# Editing a minibinder against Immunity protein 50

The target is Immunity protein 50 from Bacillota. Its binding site consists mostly of strands and loops, mixing charged side chains with hydrophobic ones.

Target sequence: MINLNAPILPWVGIGGLSLHSHISNYYPLLVNEDVQAKLLGKFLIRYEINESVDLWFNLMNGKLFKITALNKYRGMLFGKIRIGMHINEVLSIEPSFEYDDFEEVYCSSKGIYIETNPVNETVMWISVFVRESENQDFEDGNW

Starting minibinder, 65 residues: MLADLSDDEAAIVYKEFWRSVGRSEKRQIKSFIDEGISKYQVAQLAKQYGYDFDEVRRQLQELLR

Co-folded model of the target and the binder:
Amino acid sequence: MINLNAPILPWVGIGGLSLHSHISNYYPLLVNEDVQAKLLGKFLIRYEINESVDLWFNLMNGKLFKITALNKYRGMLFGKIRIGMHINEVLSIEPSFEYDDFEEVYCSSKGIYIETNPVNETVMWISVFVRESENQDFEDGNW
Amino acid sequence: MLADLSDDEAAIVYKEFWRSVGRSEKRQIKSFIDEGISKYQVAQLAKQYGYDFDEVRRQLQELLR
């Protein structure tokens, strides 16, 4: 069960779920009819769980490499930043965020991506990820 | 285009598609937009074809012919 109130922990996890954990630990959760799966290329798969979180696995090693907090998530990043907050308030709290024009995300060296709703500039998605996702051979699964 | 999206829905669908493709694919989409394809049209095709980049790219090419 996903804890929608759990803190968002860069490099560690979201919803009480741990980065680096193996996909086999999640089979009862993932084979639910309310879970939508999308294969991204040949070796990456994303599971969306009822507008609460996305779980992103690298199929070459079976590990959870990214978790995204979605619309229903209520837990906070750094105790202060939440889904639905205006981006200007986020930037005031955590100035390490910089906008990447090409990827269209706010990135922080503290291990977070934030994506905003383009209609009103409120936080729509917050992601944490493994450090290894930046490796050139990440998709080979040798991590 | 078969998907009937509000402007707000299309903006969100576009962002969902954008985060679902790689850097090379993003360059190709930006090239289509530079040639006159709207982000709304990209969103419609992404929704219709299940965010499948290869199918969306093929359809975008047809729109420019």

At the start, the binder's first helix runs past target Pro118, Trp125 and Arg46, while its second meets the target loop bearing Phe102 and Glu103. All structures and binding changes here come from computation, with nothing measured in the lab. Each design is made from, and compared with, the best so far, called the incumbent.

## 1. Glu16Ala and Lys26Gln

Do Glu16Ala and Lys26Gln make this a weaker binder?

Result: Yes, it is predicted to be weaker, and the incumbent stays.

Binder Glu16, in helix 1, loses its salt bridge to target Arg46. In helix 2, Gln26 loses lysine's bridge to target Glu103 and only grazes Phe102. The binder also shifts position. Losing the charge pairs probably hurts, though neither edit is tested alone.

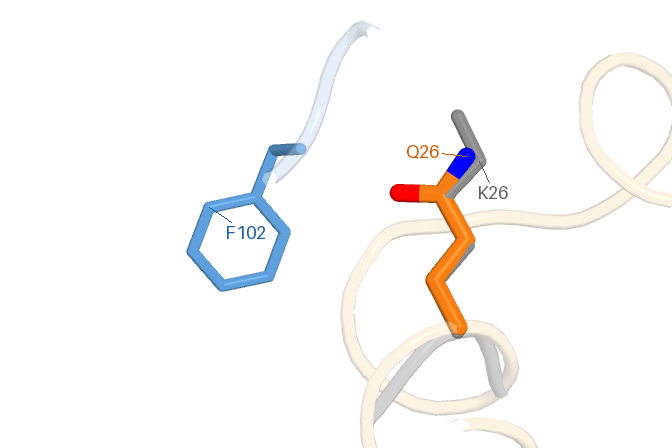
Lys26Gln near target Phe102, with the old binder laid onto the new pose, the old side chain gray, the new one orange and the target blue. These views use one predicted model apiece and draw its polar contacts as dashes; the description keeps to bonds found in a majority of the models.

## 2. Lys26Leu and Gly50Ala

What do Lys26Leu and Gly50Ala do to the strength of the complex?

Result: They weaken it greatly in the prediction, and both are dropped.

The binder can no longer be placed reliably. Leucine cannot reproduce the salt bridge to target Glu103, and alanine may strain the binder loop where Gly50's backbone hydrogen-bonds to target Lys38.

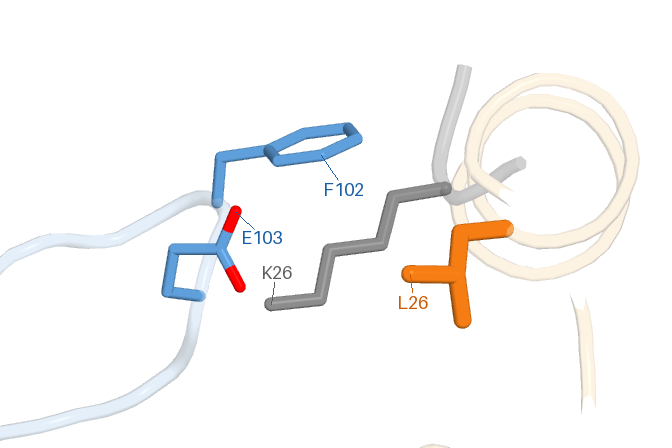
Lys26Leu with target Phe102 and Glu103.

## 3. Arg19Gln and Arg23Trp

Which direction does binding move with Arg19Gln and Arg23Trp?

Result: Predicted binding moves sharply downward, so the incumbent stands.

In the incumbent, Arg19 of helix 1 pairs with target Asp54 and rests on Trp125, while Arg23 of helix 2 pairs with target Glu103 and rests on Phe102. The new design has no dependable placement, plausibly because both positive charges are gone.

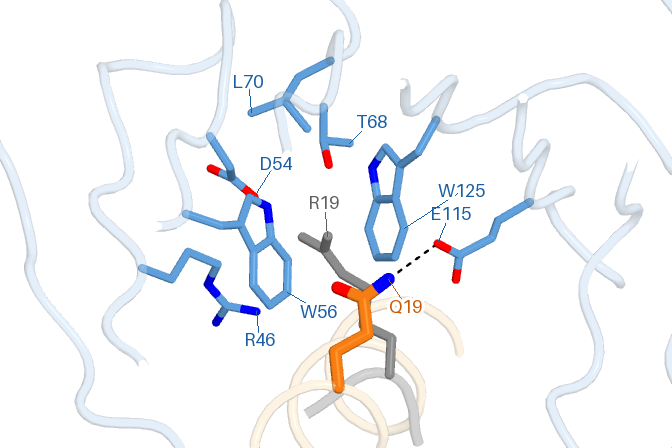
Arg19Gln among target residues including Arg46, Asp54 and Trp125.

## 4. Ser20Gln

Does Ser20Gln raise binding?

Result: It doesn't; predicted binding is about flat, and serine stays.

Binder Ser20, in helix 1, touches target Lys38 and hydrogen-bonds to Arg46. Glutamine bonds to Lys38 instead and lies against Lys38, Leu40 and Arg46, apparently an even trade.

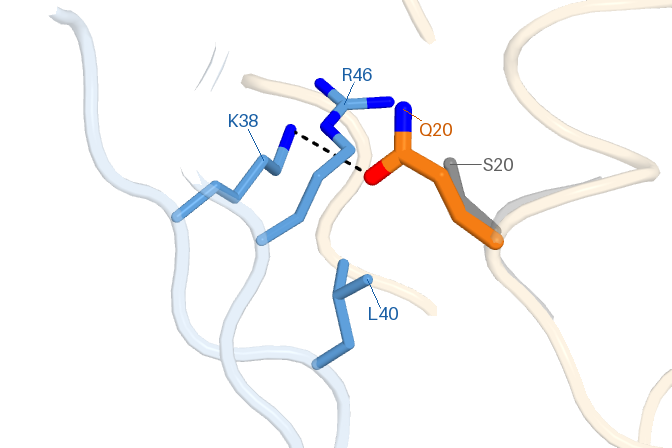
Ser20Gln with target Lys38, Leu40 and Arg46.

## 5. Asp8Ser and Arg23Asp

Might Asp8Ser and Arg23Asp make the binder weaker?

Result: Yes, modelled binding is weaker, and neither is kept.

The incumbent's Asp8, early in helix 1, touches target Val119. The new design's position is uncertain, but aspartate at binder position 23 would be expected to repel target Glu103, which arginine attracts.

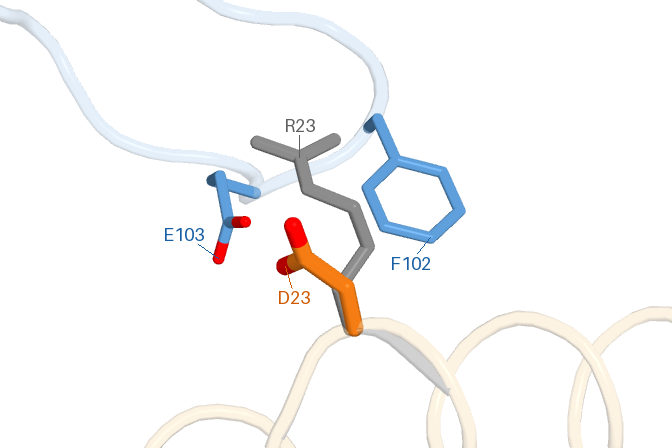
Arg23Asp with target Phe102 and Glu103, the variant laid onto the earlier design's pose.

## 6. Trp18Glu

How does Trp18Glu affect the strength of the complex?

Result: It weakens the modelled complex, so the incumbent remains.

Binder Trp18, in helix 1, hydrogen-bonds to the target backbone at Phe102 and Glu103 and lies against Glu104. Glutamate gives up these contacts and brings a negative charge close to Glu104; both effects probably count against it.

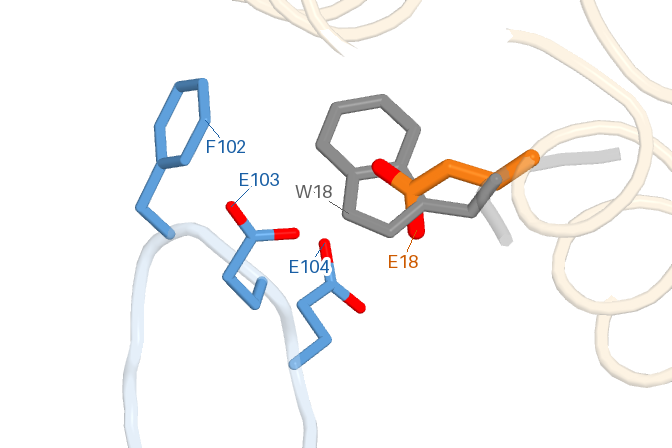
Trp18Glu with target Phe102, Glu103 and Glu104.

## 7. Glu16Gln and Arg23Val

Which way do Glu16Gln and Arg23Val move binding?

Result: Downward in the prediction, and both are set aside.

Binder Gln16 touches target Trp125, and Val23 still meets target Phe102, but the salt bridges these positions made to Arg46 and Glu103 disappear. Neutral contact seems a poor substitute for charge pairing here.

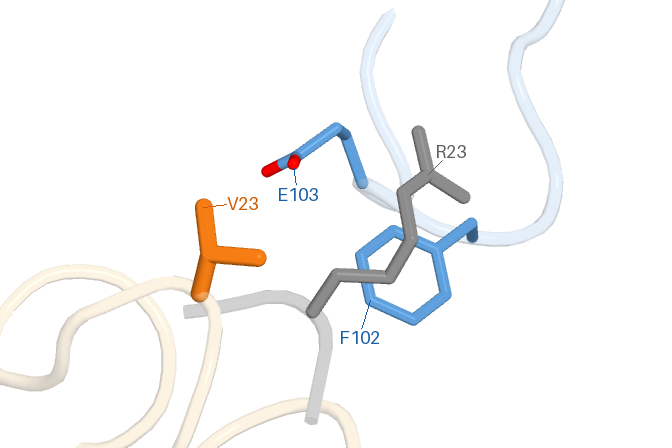
Arg23Val with target Phe102 and Glu103.

## 8. Trp18Tyr

Does Trp18Tyr raise binding?

Result: It does, by prediction, and Tyr18 enters the incumbent.

Tyrosine keeps the hydrogen bond to target Phe102's backbone, loses the one to Glu103, and lies against Glu103 and Glu104. Binder Lys30 gains a bond to target Asp101's backbone. The smaller ring may fit this loop better while still offering a hydrogen-bond donor.

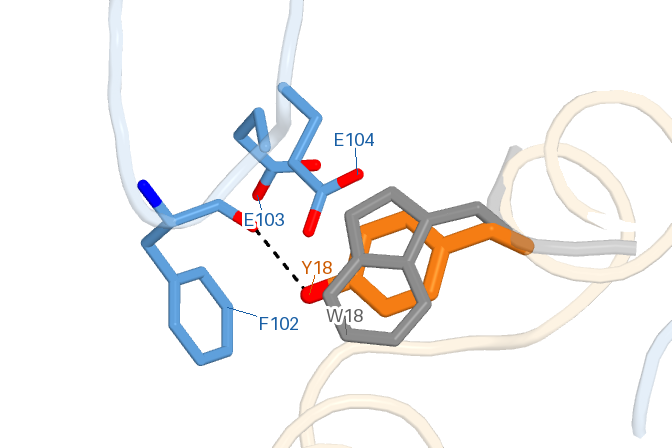
Trp18Tyr with target Phe102, Glu103 and Glu104.

## 9. Tyr18Arg and Lys39Asp

Is the binder weaker with Tyr18Arg and Lys39Asp?

Result: Yes, it is predicted to be far weaker, and neither carries forward.

Binder Arg18 bonds to the target backbone at Phe102 and Glu103 and forms a salt bridge with Glu104, so its contacts do not explain the fall. However, Asp39 in helix 3 loses lysine's bridge to Glu104, and binder Ser20 loses its bond to target Arg46. These losses may outweigh arginine's contribution.

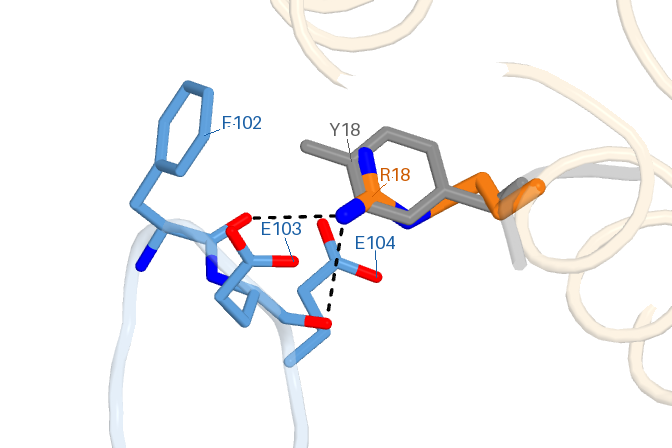
Tyr18Arg with target Phe102, Glu103 and Glu104.

## 10. Asp8Phe and Arg23Ile

What do Asp8Phe and Arg23Ile do to the complex?

Result: They lower its computed strength, leaving the incumbent unchanged.

Binder Phe8 reaches target Asn117 as well as Val119. Ile23, like valine earlier, touches target Phe102 but cannot pair with Glu103. That missing bridge may contribute, along with hydrogen bonds lost by binder Lys15 and Ser20.

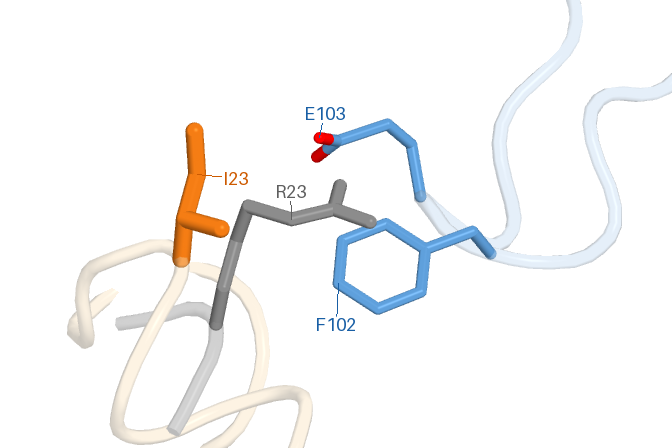
Arg23Ile with target Phe102 and Glu103.

## 11. Ile12Leu and Tyr51Gly

Which direction does binding take with Ile12Leu and Tyr51Gly?

Result: Upward in the prediction, and both join the incumbent.

In helix 1, Ile12 only brushes target Asn117 and Pro118, whereas leucine settles against Pro118 and Met124. Branching farther from the backbone may suit this hydrophobic patch. In the binder loop, Gly51 here lacks Tyr51's backbone bond to target Lys38. Neither edit can be credited alone.

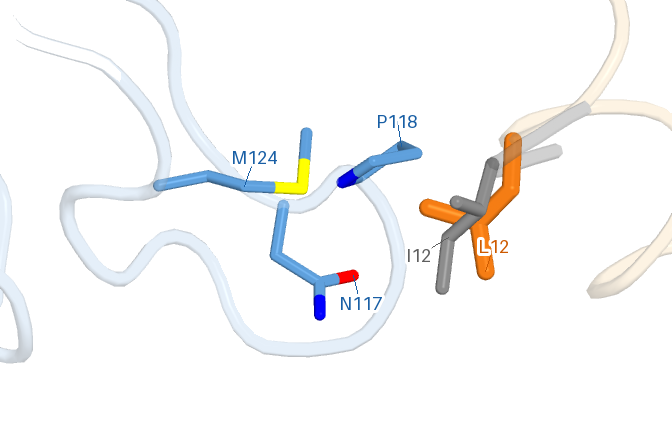
Ile12Leu with target Asn117, Pro118 and Met124.

## 12. Gly22Ile and Glu55Arg

Do Gly22Ile and Glu55Arg raise binding?

Result: They do, as computed, and both are carried forward.

Binder Gly22, in the loop between the first two helices, has no lasting target contact; isoleucine reaches target Leu40 and Gly41, plausibly burying hydrophobic surface. Position 55, in helix 4, makes no consistent contact before or after, though an indirect contribution is possible.

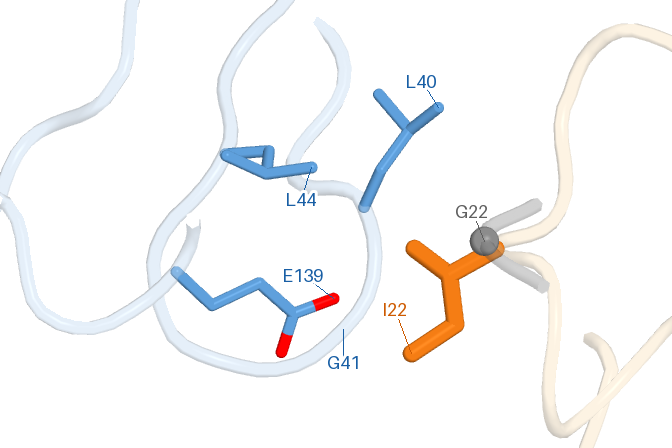
Gly22Ile with target Leu40, Gly41, Leu44 and Glu139.

## 13. Lys15Tyr and Arg19Val

Would Lys15Tyr and Arg19Val give a weaker binder?

Result: Yes, a much weaker one by prediction, so the incumbent holds.

In helix 1, Lys15 lies on target Pro118, Met124 and Trp125. Tyrosine leaves Trp125 but adds contacts with Glu104 and Glu115. Binder Val19 touches target Glu115 and Trp125 but cannot bridge to Asp54. That loss may matter, as may binder Ala11 and Leu12 coming away from Pro118.

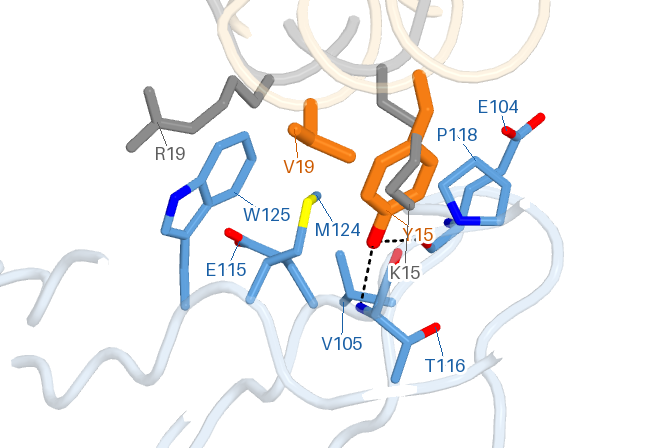
Lys15Tyr and Arg19Val among target residues including Glu104, Glu115, Pro118, Met124 and Trp125.

## 14. Leu12His and Arg19His

How do Leu12His and Arg19His change the strength of the complex?

Result: Its predicted strength falls steeply, and both are discarded.

Binder His12 trades contact with target Pro118 and Met124 for a hydrogen bond to Asn117. His19 meets target Trp56 and Trp125 and bonds to Glu115, but the Asp54 bridge is lost. Histidine, polar and mostly uncharged, may imitate neither leucine nor arginine well.

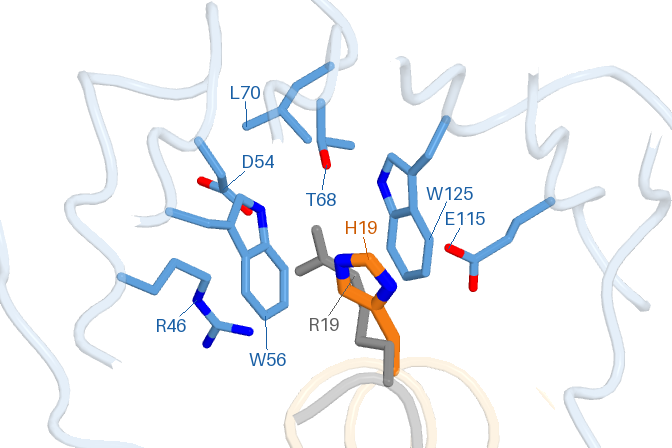
Arg19His among target residues including Asp54, Trp56, Glu115 and Trp125.

## 15. Tyr18Ser and Ile22Leu

Where does binding go with Tyr18Ser and Ile22Leu?

Result: Modelled binding goes down, and the incumbent stays.

Binder Leu22 keeps target Leu40 and Gly41 and adds Leu44. Ser18 loses tyrosine's contacts with target Phe102 and Glu103 and scarcely reaches Glu104. The missing ring is a plausible cost, though the edits are not separated.

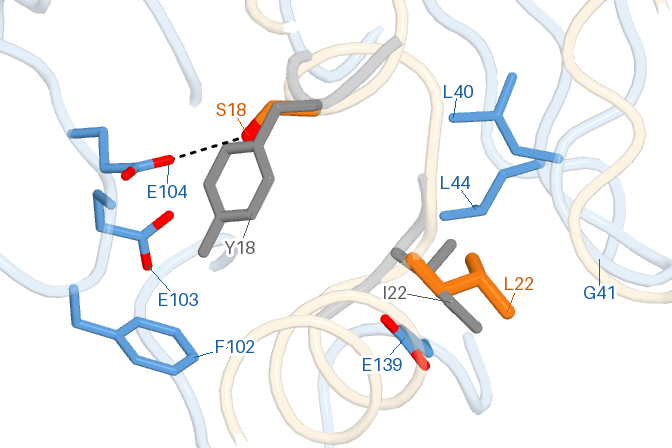
Ile22Leu and Tyr18Ser among target residues including Leu40, Gly41, Leu44, Phe102, Glu103 and Glu104.

## 16. Tyr14Gln and Glu16Ser

Do Tyr14Gln and Glu16Ser raise binding?

Result: They don't; predicted binding drops greatly, and neither is kept.

The incumbent's Tyr14, in helix 1, rests against target Glu104 and hydrogen-bonds to it, while glutamine finds no stable partner. Ser16 loses the bridge to target Arg46 and only skims Trp125. Binder Tyr18 also loses its bond to target Phe102, suggesting that the disturbance spreads along the helix.

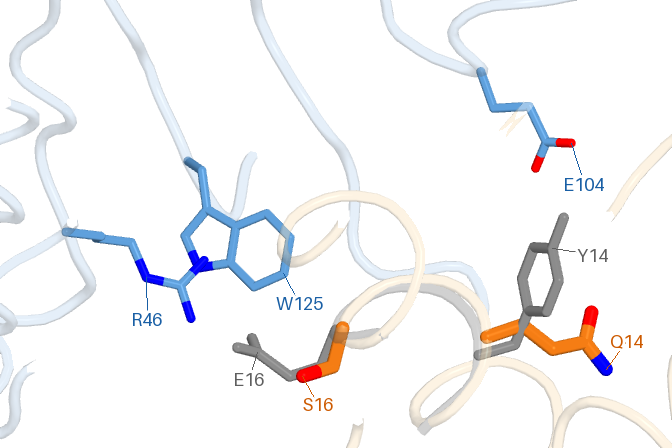
Glu16Ser and Tyr14Gln with target Arg46, Glu104 and Trp125.

## What this target wants

Design 12 is the best overall, carrying Ile12Leu, Trp18Tyr, Gly22Ile, Tyr51Gly and Glu55Arg. It is predicted to bind far better than the start, with a confidently modelled interface in which Gly51's backbone does bond to target Lys38.

Final sequence: MLADLSDDEAALVYKEFYRSVIRSEKRQIKSFIDEGISKYQVAQLAKQYGGDFDRVRRQLQELLR

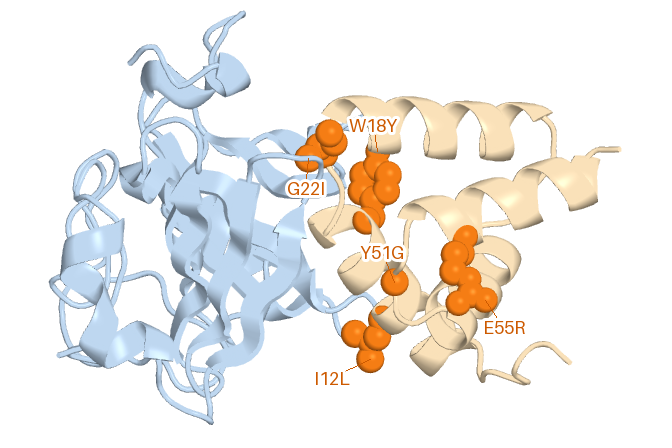
The whole final complex, target pale blue and binder pale orange, with side chains that differ from the start as orange spheres.

The predictions favor complementary charges: binder Glu16 facing target Arg46, Arg19 facing Asp54, Arg23 and Lys26 facing Glu103, and Lys30 and Lys39 facing Glu104. Every design that replaces one of these fares worse, although each carries two edits and Lys30 is never changed.

At binder position 18 they favor an aromatic hydrogen-bond donor, with single edits placing tyrosine above tryptophan and glutamate below it. Paired edits give more tentative support to hydrophobic side chains at 12, against target Pro118 and Met124, and at 22, against Leu40 and Gly41, and to tyrosine at 14 beside Glu104. Binder position 20 accepts serine or glutamine.

The predictions argue against acidic side chains near target Glu103 and Glu104, and against giving up salt bridges for extra neutral contact.